# Mutating an Fv against a Haloarcula output domain

The surface this antibody Fv covers is made up of a proline-containing stretch near the target's N-terminus, the end of a helix with the loop that follows it, and neighbouring loops from later in the chain. The target is a halobacterial output domain-containing protein from Haloarcula.

Target sequence: MSKSNRRSTDGGSSPPMNVTRKQFDWSETRPSAAVTEHISAITGREQTAFAPLYETIDPEALDSLIDSSDRSTPVSISFEYAGHSVTVRSDGELVVKAPSASIGR

Starting Fv: VH: QVQLQQWGAGLLKPSETLSLTCAVYGGSFSGYSYSWIRQPPGKGLEWIGEIDDGGRTNYNPSLKSRVTMSVDTSKNQFSLKVSSVTAADTAVYFCARAYPISVILEVWGKGTTVTVSS VL: QSVLTQPPSASGTPGQRVSISCSGSSSKISRAMVWWYQQLPGTAPKLLIFGNDLRPSGVPDRFSGSKSGTSASLAISGLRSEDEADYYCAAGDGSSGGEVFGTGTKVTVL

A model of the two together, with the target as the first chain:
């Protein structure tokens, strides 16, 4: 069990939403759906405000890779989506890092 | 730490134009959208509009005909103008910076009280 | 247009749990993510909860958010006197693309 996925306080730090971490059960939620849902959550925008995920990464391939690796060596898949750095881990963790300061709309 | 400092005239007569400015310190101006929000005395928050670092705007439809926002990237500033003010425009006005590619307001200015005489 | 309705007030004694509802009209709000601002007396609002249930850094874990259907909720456990403030939910307005604030809830600590 790990507490490192969420920070409680940081006294001189980055903006409050710089990195987000959320734990999923991939048997109940597809990784591709988790990505689009979480981006909507942290931006406050509907999923239709962004280009479809398939323009960045094949959603079925992402889901299959995570599903096929759940019993073996941990797998991590990283990509850029909707201006964010996204990492999907086979252990259930989704990590999303805020865009760099130069990204406009 | 990113901070927003805001200023502008606080006392207006009816029909004048409200003009406020907000400057970003301790962080990047580029890559963000910026908003103005107001709060009449004893009342709730009302979103006025947003502007990105390229000057593209989106305004509250109920205020759109009277609102103009602008950016000055060389000074890390953005501004609000509200034309033809009335007593109903009396409020505390806040500037805010949104999370990137978002409407969620992550950093807020301290507010400027604007009073329109009756 | 979309409206986010909150109770005008809520109260509790120190140590109690206080919950604030936020409900939207129609399907636009039911699909939106909800976030929360805290406004201490005489100050600017501060982001308290985003993405329905995520806490920004620096926000104590006694603040929690949830969303179910067309309704969202903010809960304050272990209520403290410094929690006496106004609380606003917010969401994106699908028709205008901007932000909609809830009607606000004044929390009083008795």
């Amino acid at each position: 069990m790990s507490k490192s996925n969420r920070r409680s306080t940081d006294g001189g730090s980055s903006p409050p939403m710089n990195v987000t971490r959320k734990q999923f059960d991939w048997s109940e939620t597809r990784p591709s759906a988790a990505v689009t849902e979480h981006i909507s959550a942290i931006t406050g925008r509907e999923q239709t405000a962004f280009a479809p995920l398939y323009e960045t990464i094949d959603p079925e391939a992402l889901d299959s890779l995570i599903d096929s690796s759940d019993r073996s060596t941990p797998v991590s898949i990283s990509f850029e989506y909707a201006g964010h750095s996204v990492t999907v881990r086979s252990d259930g963790e989704l990590v999303v890092k805020a865009p760099s300061a130069s990204i406009g709309r | 730490q990113v901070q927003l400092q805001q200023w502008g005239a606080g006392l207006l007569k009816p029909s004048e134009t409200l003009s406020l400015t907000c400057a970003v310190y301790g962080g990047s101006f580029s890559g963000y959208s910026y908003s103005w929000i107001r709060q009449p005395p004893g009342k709730g928050l009302e979103w006025i509009g947003e502007i990105d670092d390229g000057g593209r705007t989106n305004y509250n439809p109920s205020l759109k005909s009277r609102v103009t926002m602008s950016v000055d990237t060389s000074k890390n500033q953005f501004s609000l103008k509200v034309s033809s003010v009335t007593a109903a425009d009396t409020a505390v006005y806040f500037c805010a910076r949104a999370y990137p590619i978002s409407v969620i307001l992550e950093v807020w200015g301290k507010g400027t009280t604007v009073t329109v005489s009756s | 247009q979309s409206v986010l309705t909150q109770p005008p007030s809520a109260s509790g004694t120190p140590g109690q749990r206080v919950s604030i509802s936020c409900s939207g009209s129609s399907s636009k709000i039911s699909r939106a993510m909800v976030w929360w601002y805290q406004q201490l007396p005489g100050t600017a609002p501060k982001l308290l909860i985003f993405g329905n249930d995520l806490r920004p850094s620096g926000v104590p874990d006694r603040f929690s958010g949830s969303k179910s259907g067309t309704s969202a909720s903010l809960a304050i456990s272990g209520l403290r006197s410094e929690d006496e403030a106004d609380y606003y939910c917010a969401a994106g307005d699908g028709s205008s693309g901007g932000e909609v604030f809830g009607t606000g809830t004044k929390v009083t600590v008795l």

The structures and binding effects here are all computed estimates that would need confirming at the bench. Binder residues carry HC or LC for heavy or light chain, and residues without a prefix belong to the target. Numbering is sequential along each chain and follows no antibody scheme. Each variant is made from, and compared with, the best design so far, called the parent.

## The light chain beside the helix

The first variant is LC G92E, at a CDR-L3 glycine with no steady target contact. With this mutation, the binder is predicted to bind more avidly, and the variant becomes the parent. The glutamate lies against R45 and forms a salt bridge with it, while HC S102 gains a hydrogen bond to the I42 backbone. The likely benefit is an acidic side chain reaching a positive charge that glycine cannot.

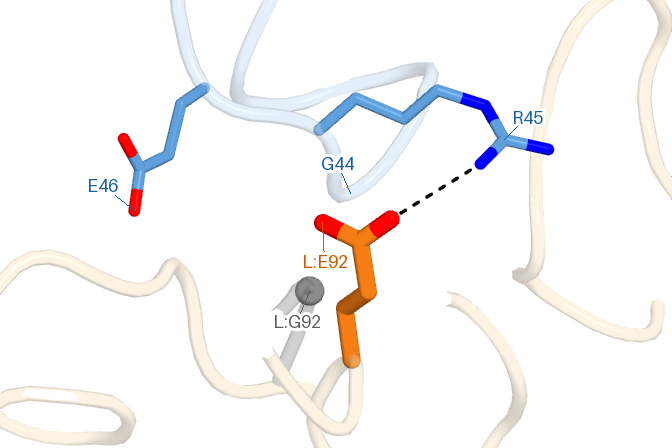
LC G92E near target G44, R45 and E46, with the old residue in gray, the new side chain in orange and target residues in blue. The close-ups each come from a single predicted structure, whose polar contacts are dashed; some don't hold up in repeat predictions, and the text doesn't count them.

LC G51N changes a CDR-L2 glycine that only grazes A41 in the helix. Predicted affinity falls, so the parent stays. Asparagine makes no more of A41, and HC Y99 loses its contact with I42 and its hydrogen bond to H84. The added side chain may disturb the fit while contributing little itself.

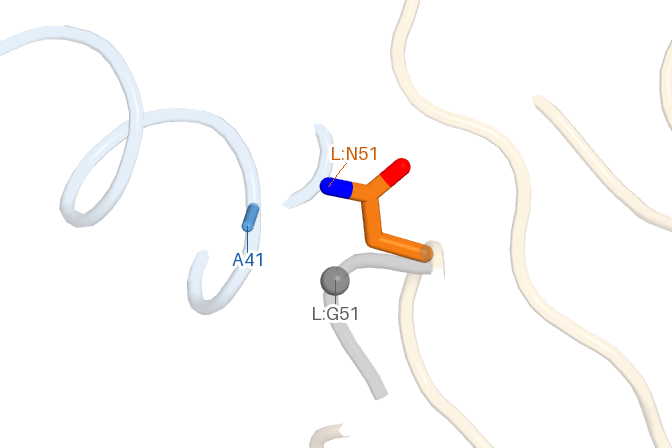
LC G51N beside target A41.

## CDR-H3 at the end of the helix

HC I104H replaces an isoleucine nestled against M17, I42, T43 and G44. The change seems to hurt predicted binding badly, and it is dropped. No reliable pose emerges, so there are no new contacts to read. A polar ring is probably a poor match for the greasy side chains of M17 and I42.

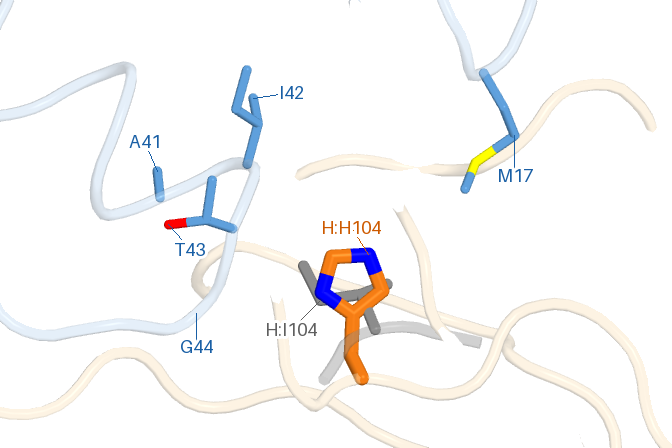
HC I104H with target M17 and A41 through G44.

HC Y99T + HC I104F changes the same isoleucine along with a tyrosine that contacts M17, I42, H84 and A98 and hydrogen-bonds to H84. With this pair, computed affinity falls steeply, and the parent stands. Again the binder cannot be placed with confidence. Threonine may leave a gap and phenylalanine may crowd its site, but their effects cannot be separated.

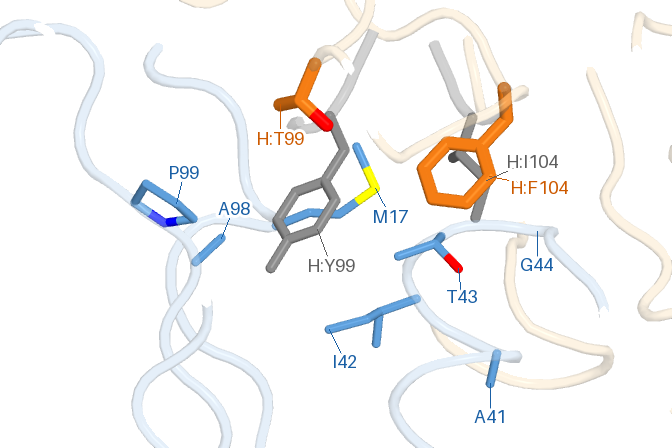
HC Y99T + HC I104F with target M17, A41 through G44, A98 and P99.

HC S102K replaces a serine that rests on T43 and hydrogen-bonds to the backbone of I42 and T43. With lysine, the binder is expected to bind far less avidly, so serine stays. The modelled complex is too uncertain to interpret. Backbone carbonyls at the end of a helix welcome a short hydrogen-bond donor, and lysine is presumably too long for that job here.

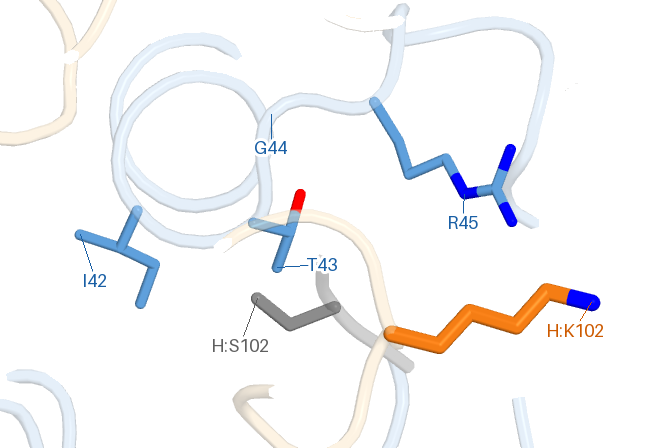
HC S102K with target I42, T43, G44 and R45.

## Around target R45

LC E92S alters the glutamate that leans on R45 and pairs with its charge. Modelled affinity falls, and the glutamate is kept. Serine manages only a glancing contact with G44. Both glycine and serine now rank below glutamate, which suggests that its reach and charge are what count.

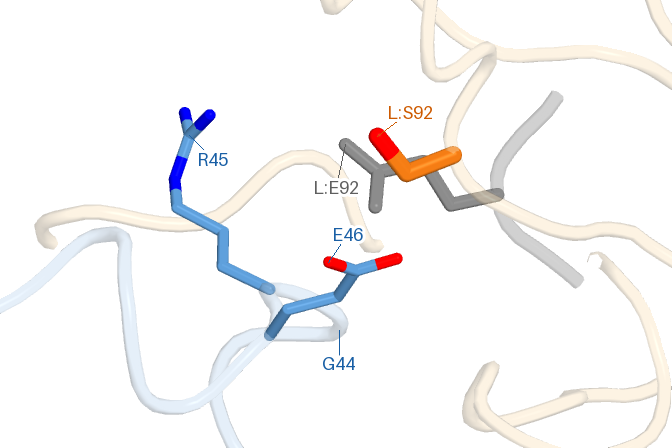
LC E92S near target G44, R45 and E46.

In HC I101E + HC E106T, the outgoing isoleucine hydrogen-bonds to R45 through its backbone, while the outgoing glutamate lies along P15, P16 and M17 and bonds to the M17 backbone. The pair seems to help predicted binding, and both mutations enter the parent. HC E101 keeps the backbone bond and adds contact with H84, whereas HC T106 merely brushes M17. HC Y99 trades its hydrogen bond to H84 for one to the M17 backbone. An acid may suit the neighbourhood of R45 and H84, but neither mutation can be credited alone.

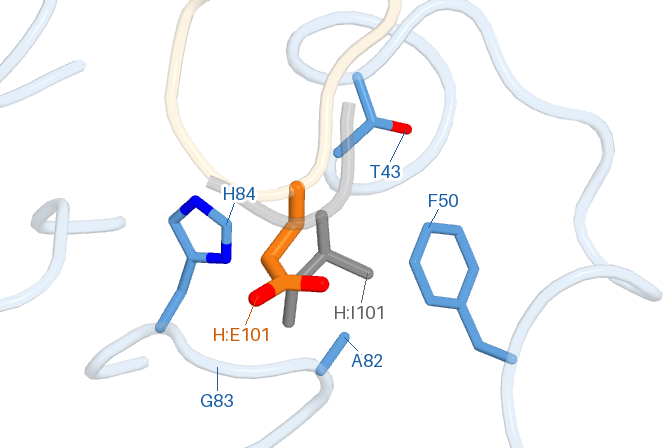
HC I101E with target T43, F50, A82, G83 and H84.

HC V103D changes a valine that sits against R45 and shares a backbone hydrogen bond with T43. With aspartate, predicted affinity drops sharply, and the mutation is discarded. The new residue hardly reaches T43 or R45, and HC S102 loses its bond to I42. A nearby arginine does not guarantee that an acid will fit: here the charge probably sits too close to the carbonyls at the helix end.

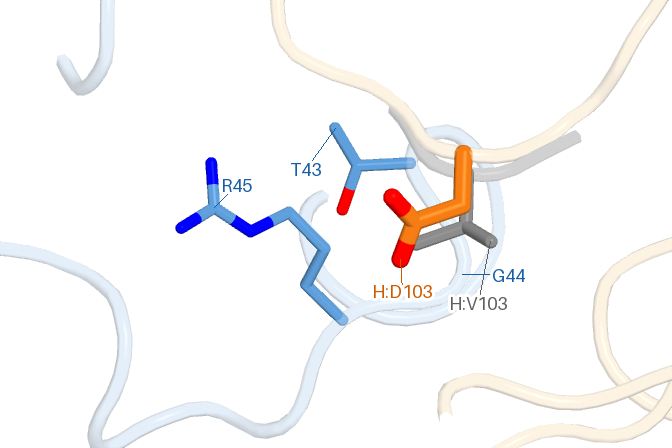
HC V103D with target T43, G44 and R45.

## The N-terminal stretch and the rim

HC R97L replaces an arginine at the base of CDR-H3 that only skims G12. With leucine, the binder is predicted to bind more avidly, and this becomes the parent. The pose shifts: leucine settles on P15, HC V2 meets S14 and P15, and HC Q1 makes a backbone hydrogen bond with G12. Some contacts go, including HC Y99 with I42 and HC E101 with H84. Nonpolar cover for the proline ring plausibly outweighs those losses.

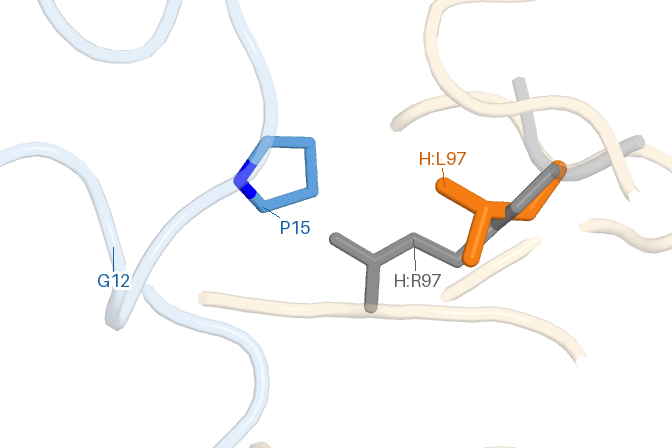
HC R97L with target G12 and P15.

HC S28W + LC L54D changes a CDR-H1 serine in faint contact with A101 and a CDR-L2 leucine resting on K22. Computed affinity falls a long way, and neither is kept. The tryptophan makes a backbone hydrogen bond with target S102, and the aspartate touches S8 and forms a salt bridge with K22. However, HC L97 leaves P15, and the hydrogen bonds from HC Q1 to G12 and HC Y99 to P15 disappear. The new rim contacts may be poor compensation, though which mutation is responsible is unclear.

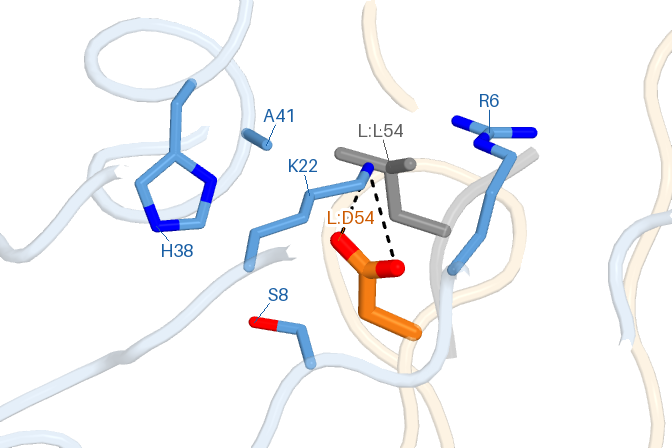
LC L54D with target R6, S8, K22, H38 and A41.

## The flanks of CDR-H3 and the adjoining light chain loops

HC E101T + HC T106D changes the glutamate whose backbone bonds to R45 and the threonine that now lies on P16. The pair seems to hurt modelled binding severely, so the parent remains. HC T101 keeps the backbone bond and HC D106 contacts P15 and M17, but HC Q1 loses its bond to G12 and HC V2 comes off S14 and P15. That loosening could explain the result, and either mutation might cause it.

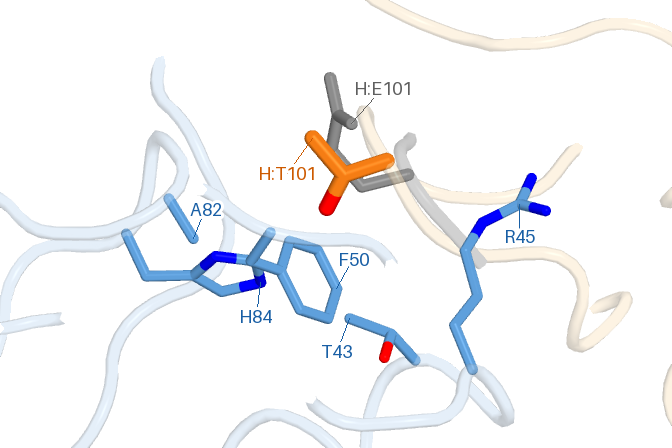
HC E101T with target T43, R45, F50, A82 and H84.

HC E101L changes that same R45-bonded glutamate on its own. With leucine, expected affinity falls, and glutamate stays. The backbone bond survives, yet the same HC Q1 and HC V2 contacts are lost. Local contacts don't explain the preference, although longer-range attraction between glutamate and R45 would fit every residue tried here.

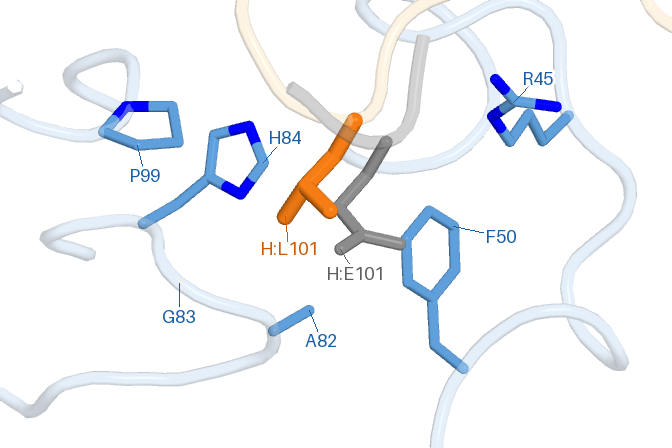
HC E101L with target R45, F50, A82, G83, H84 and P99.

LC R31F replaces a CDR-L1 arginine that forms a salt bridge with E46. With phenylalanine, the binder is predicted to bind much less avidly, and the variant is set aside. The ring finds no lasting partner, HC S102 and HC I104 lose their hold on I42, and HC V103 comes off R45. The charge pair may help seat CDR-H3 on the helix end.

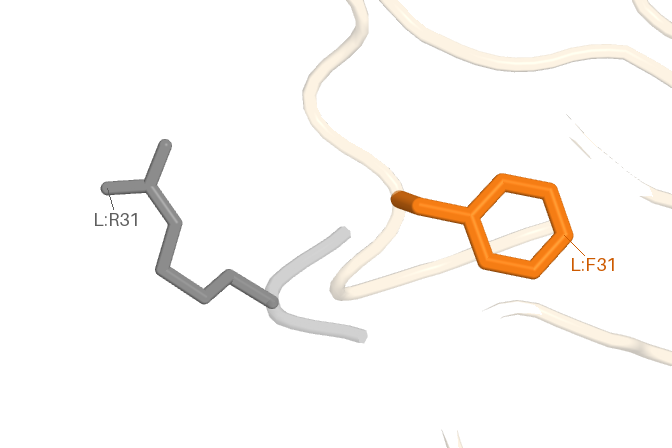
LC R31F, with the parent laid onto the new pose and no target residue close enough to draw.

HC T106A + LC G97D alters the threonine on P16 and a CDR-L3 glycine whose backbone hydrogen-bonds to R45. Modelled affinity falls heavily, leaving the parent unchanged. In a shifted pose, alanine only grazes M17, aspartate scarcely meets R45, and HC L97 loses P15. Lost packing on P16, the lost bond to R45, or both could be responsible.

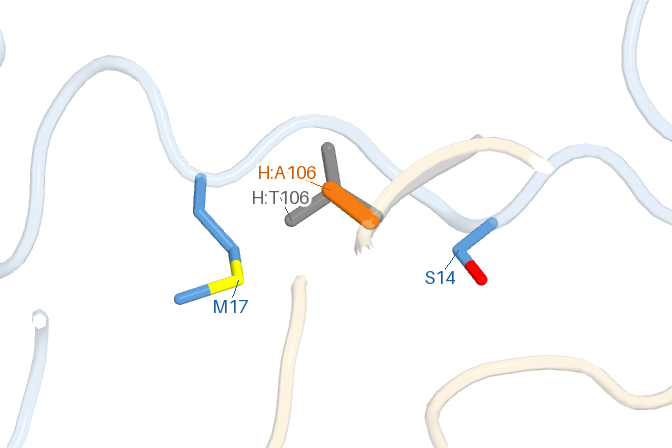
HC T106A with target S14 and M17, the parent laid onto the new pose.

## The tyrosines at target P15

HC Y32V changes a CDR-H1 tyrosine that lies against P15. The change seems to hurt predicted binding a great deal, and it is not carried forward. Valine has no consistent target contact, the pose moves, and HC Q1 and HC V2 lose contacts along the N-terminal stretch. Aromatic rings pack well against proline, and valine is probably too short to substitute.

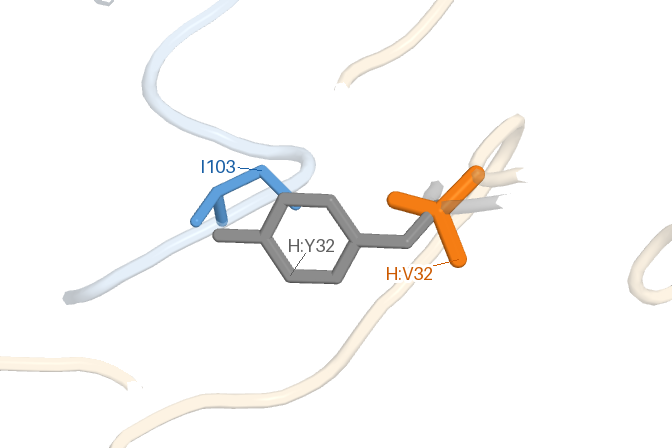
HC Y32V with target I103, the parent laid onto the new pose.

HC Y99S replaces a tyrosine that in this parent touches P15, M17, N18 and A98 and hydrogen-bonds to the P15 backbone. With serine, computed affinity falls, so tyrosine is retained. Serine only brushes P15 and P16, and HC I104 loses contact with I42. The large ring likely bridges target segments that a small side chain cannot span, consistent with the earlier variant carrying threonine here.

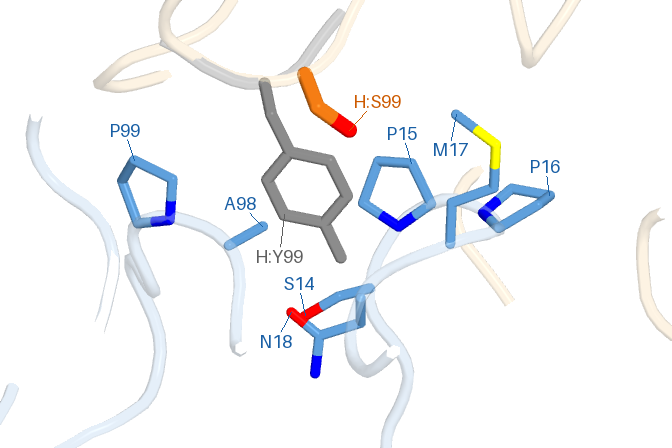
HC Y99S with target S14 through N18, A98 and P99.

## What this surface wants

The best design overall carries HC R97L + HC I101E + HC E106T + LC G92E. It is predicted to bind far better than the starting Fv, and its interface is modelled with confidence.

Final Fv: VH: QVQLQQWGAGLLKPSETLSLTCAVYGGSFSGYSYSWIRQPPGKGLEWIGEIDDGGRTNYNPSLKSRVTMSVDTSKNQFSLKVSSVTAADTAVYFCALAYPESVILTVWGKGTTVTVSS VL: QSVLTQPPSASGTPGQRVSISCSGSSSKISRAMVWWYQQLPGTAPKLLIFGNDLRPSGVPDRFSGSKSGTSASLAISGLRSEDEADYYCAAEDGSSGGEVFGTGTKVTVL

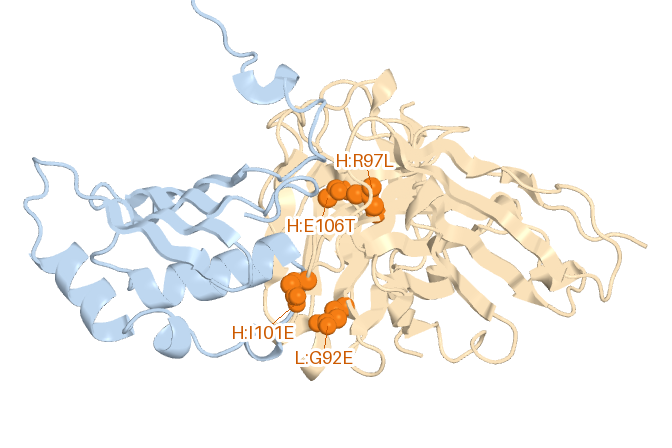
The whole final complex, with the target in pale blue, the binder in pale orange and the side chains that differ from the start as orange spheres.

At the helix end, the predictions favor a closely fitted CDR-H3: a small hydrogen-bond donor at HC 102, valine at HC 103, and isoleucine at HC 104 against M17 and I42. Around P15 they favor nonpolar and aromatic cover, with leucine at HC 97 and tyrosines at HC 32 and HC 99. Charges are favored at particular spots, namely glutamate at LC 92 for R45 and arginine at LC 31 for E46. Glutamate also beats leucine at HC 101, while threonine at HC 106 is supported only by paired mutations.

The predictions argue against lysine at HC 102, aspartate at HC 103, histidine at HC 104, asparagine in place of LC G51, and shrinking either tyrosine. They also disfavor giving up either salt bridge, or adding rim contacts at the expense of the packing around P15.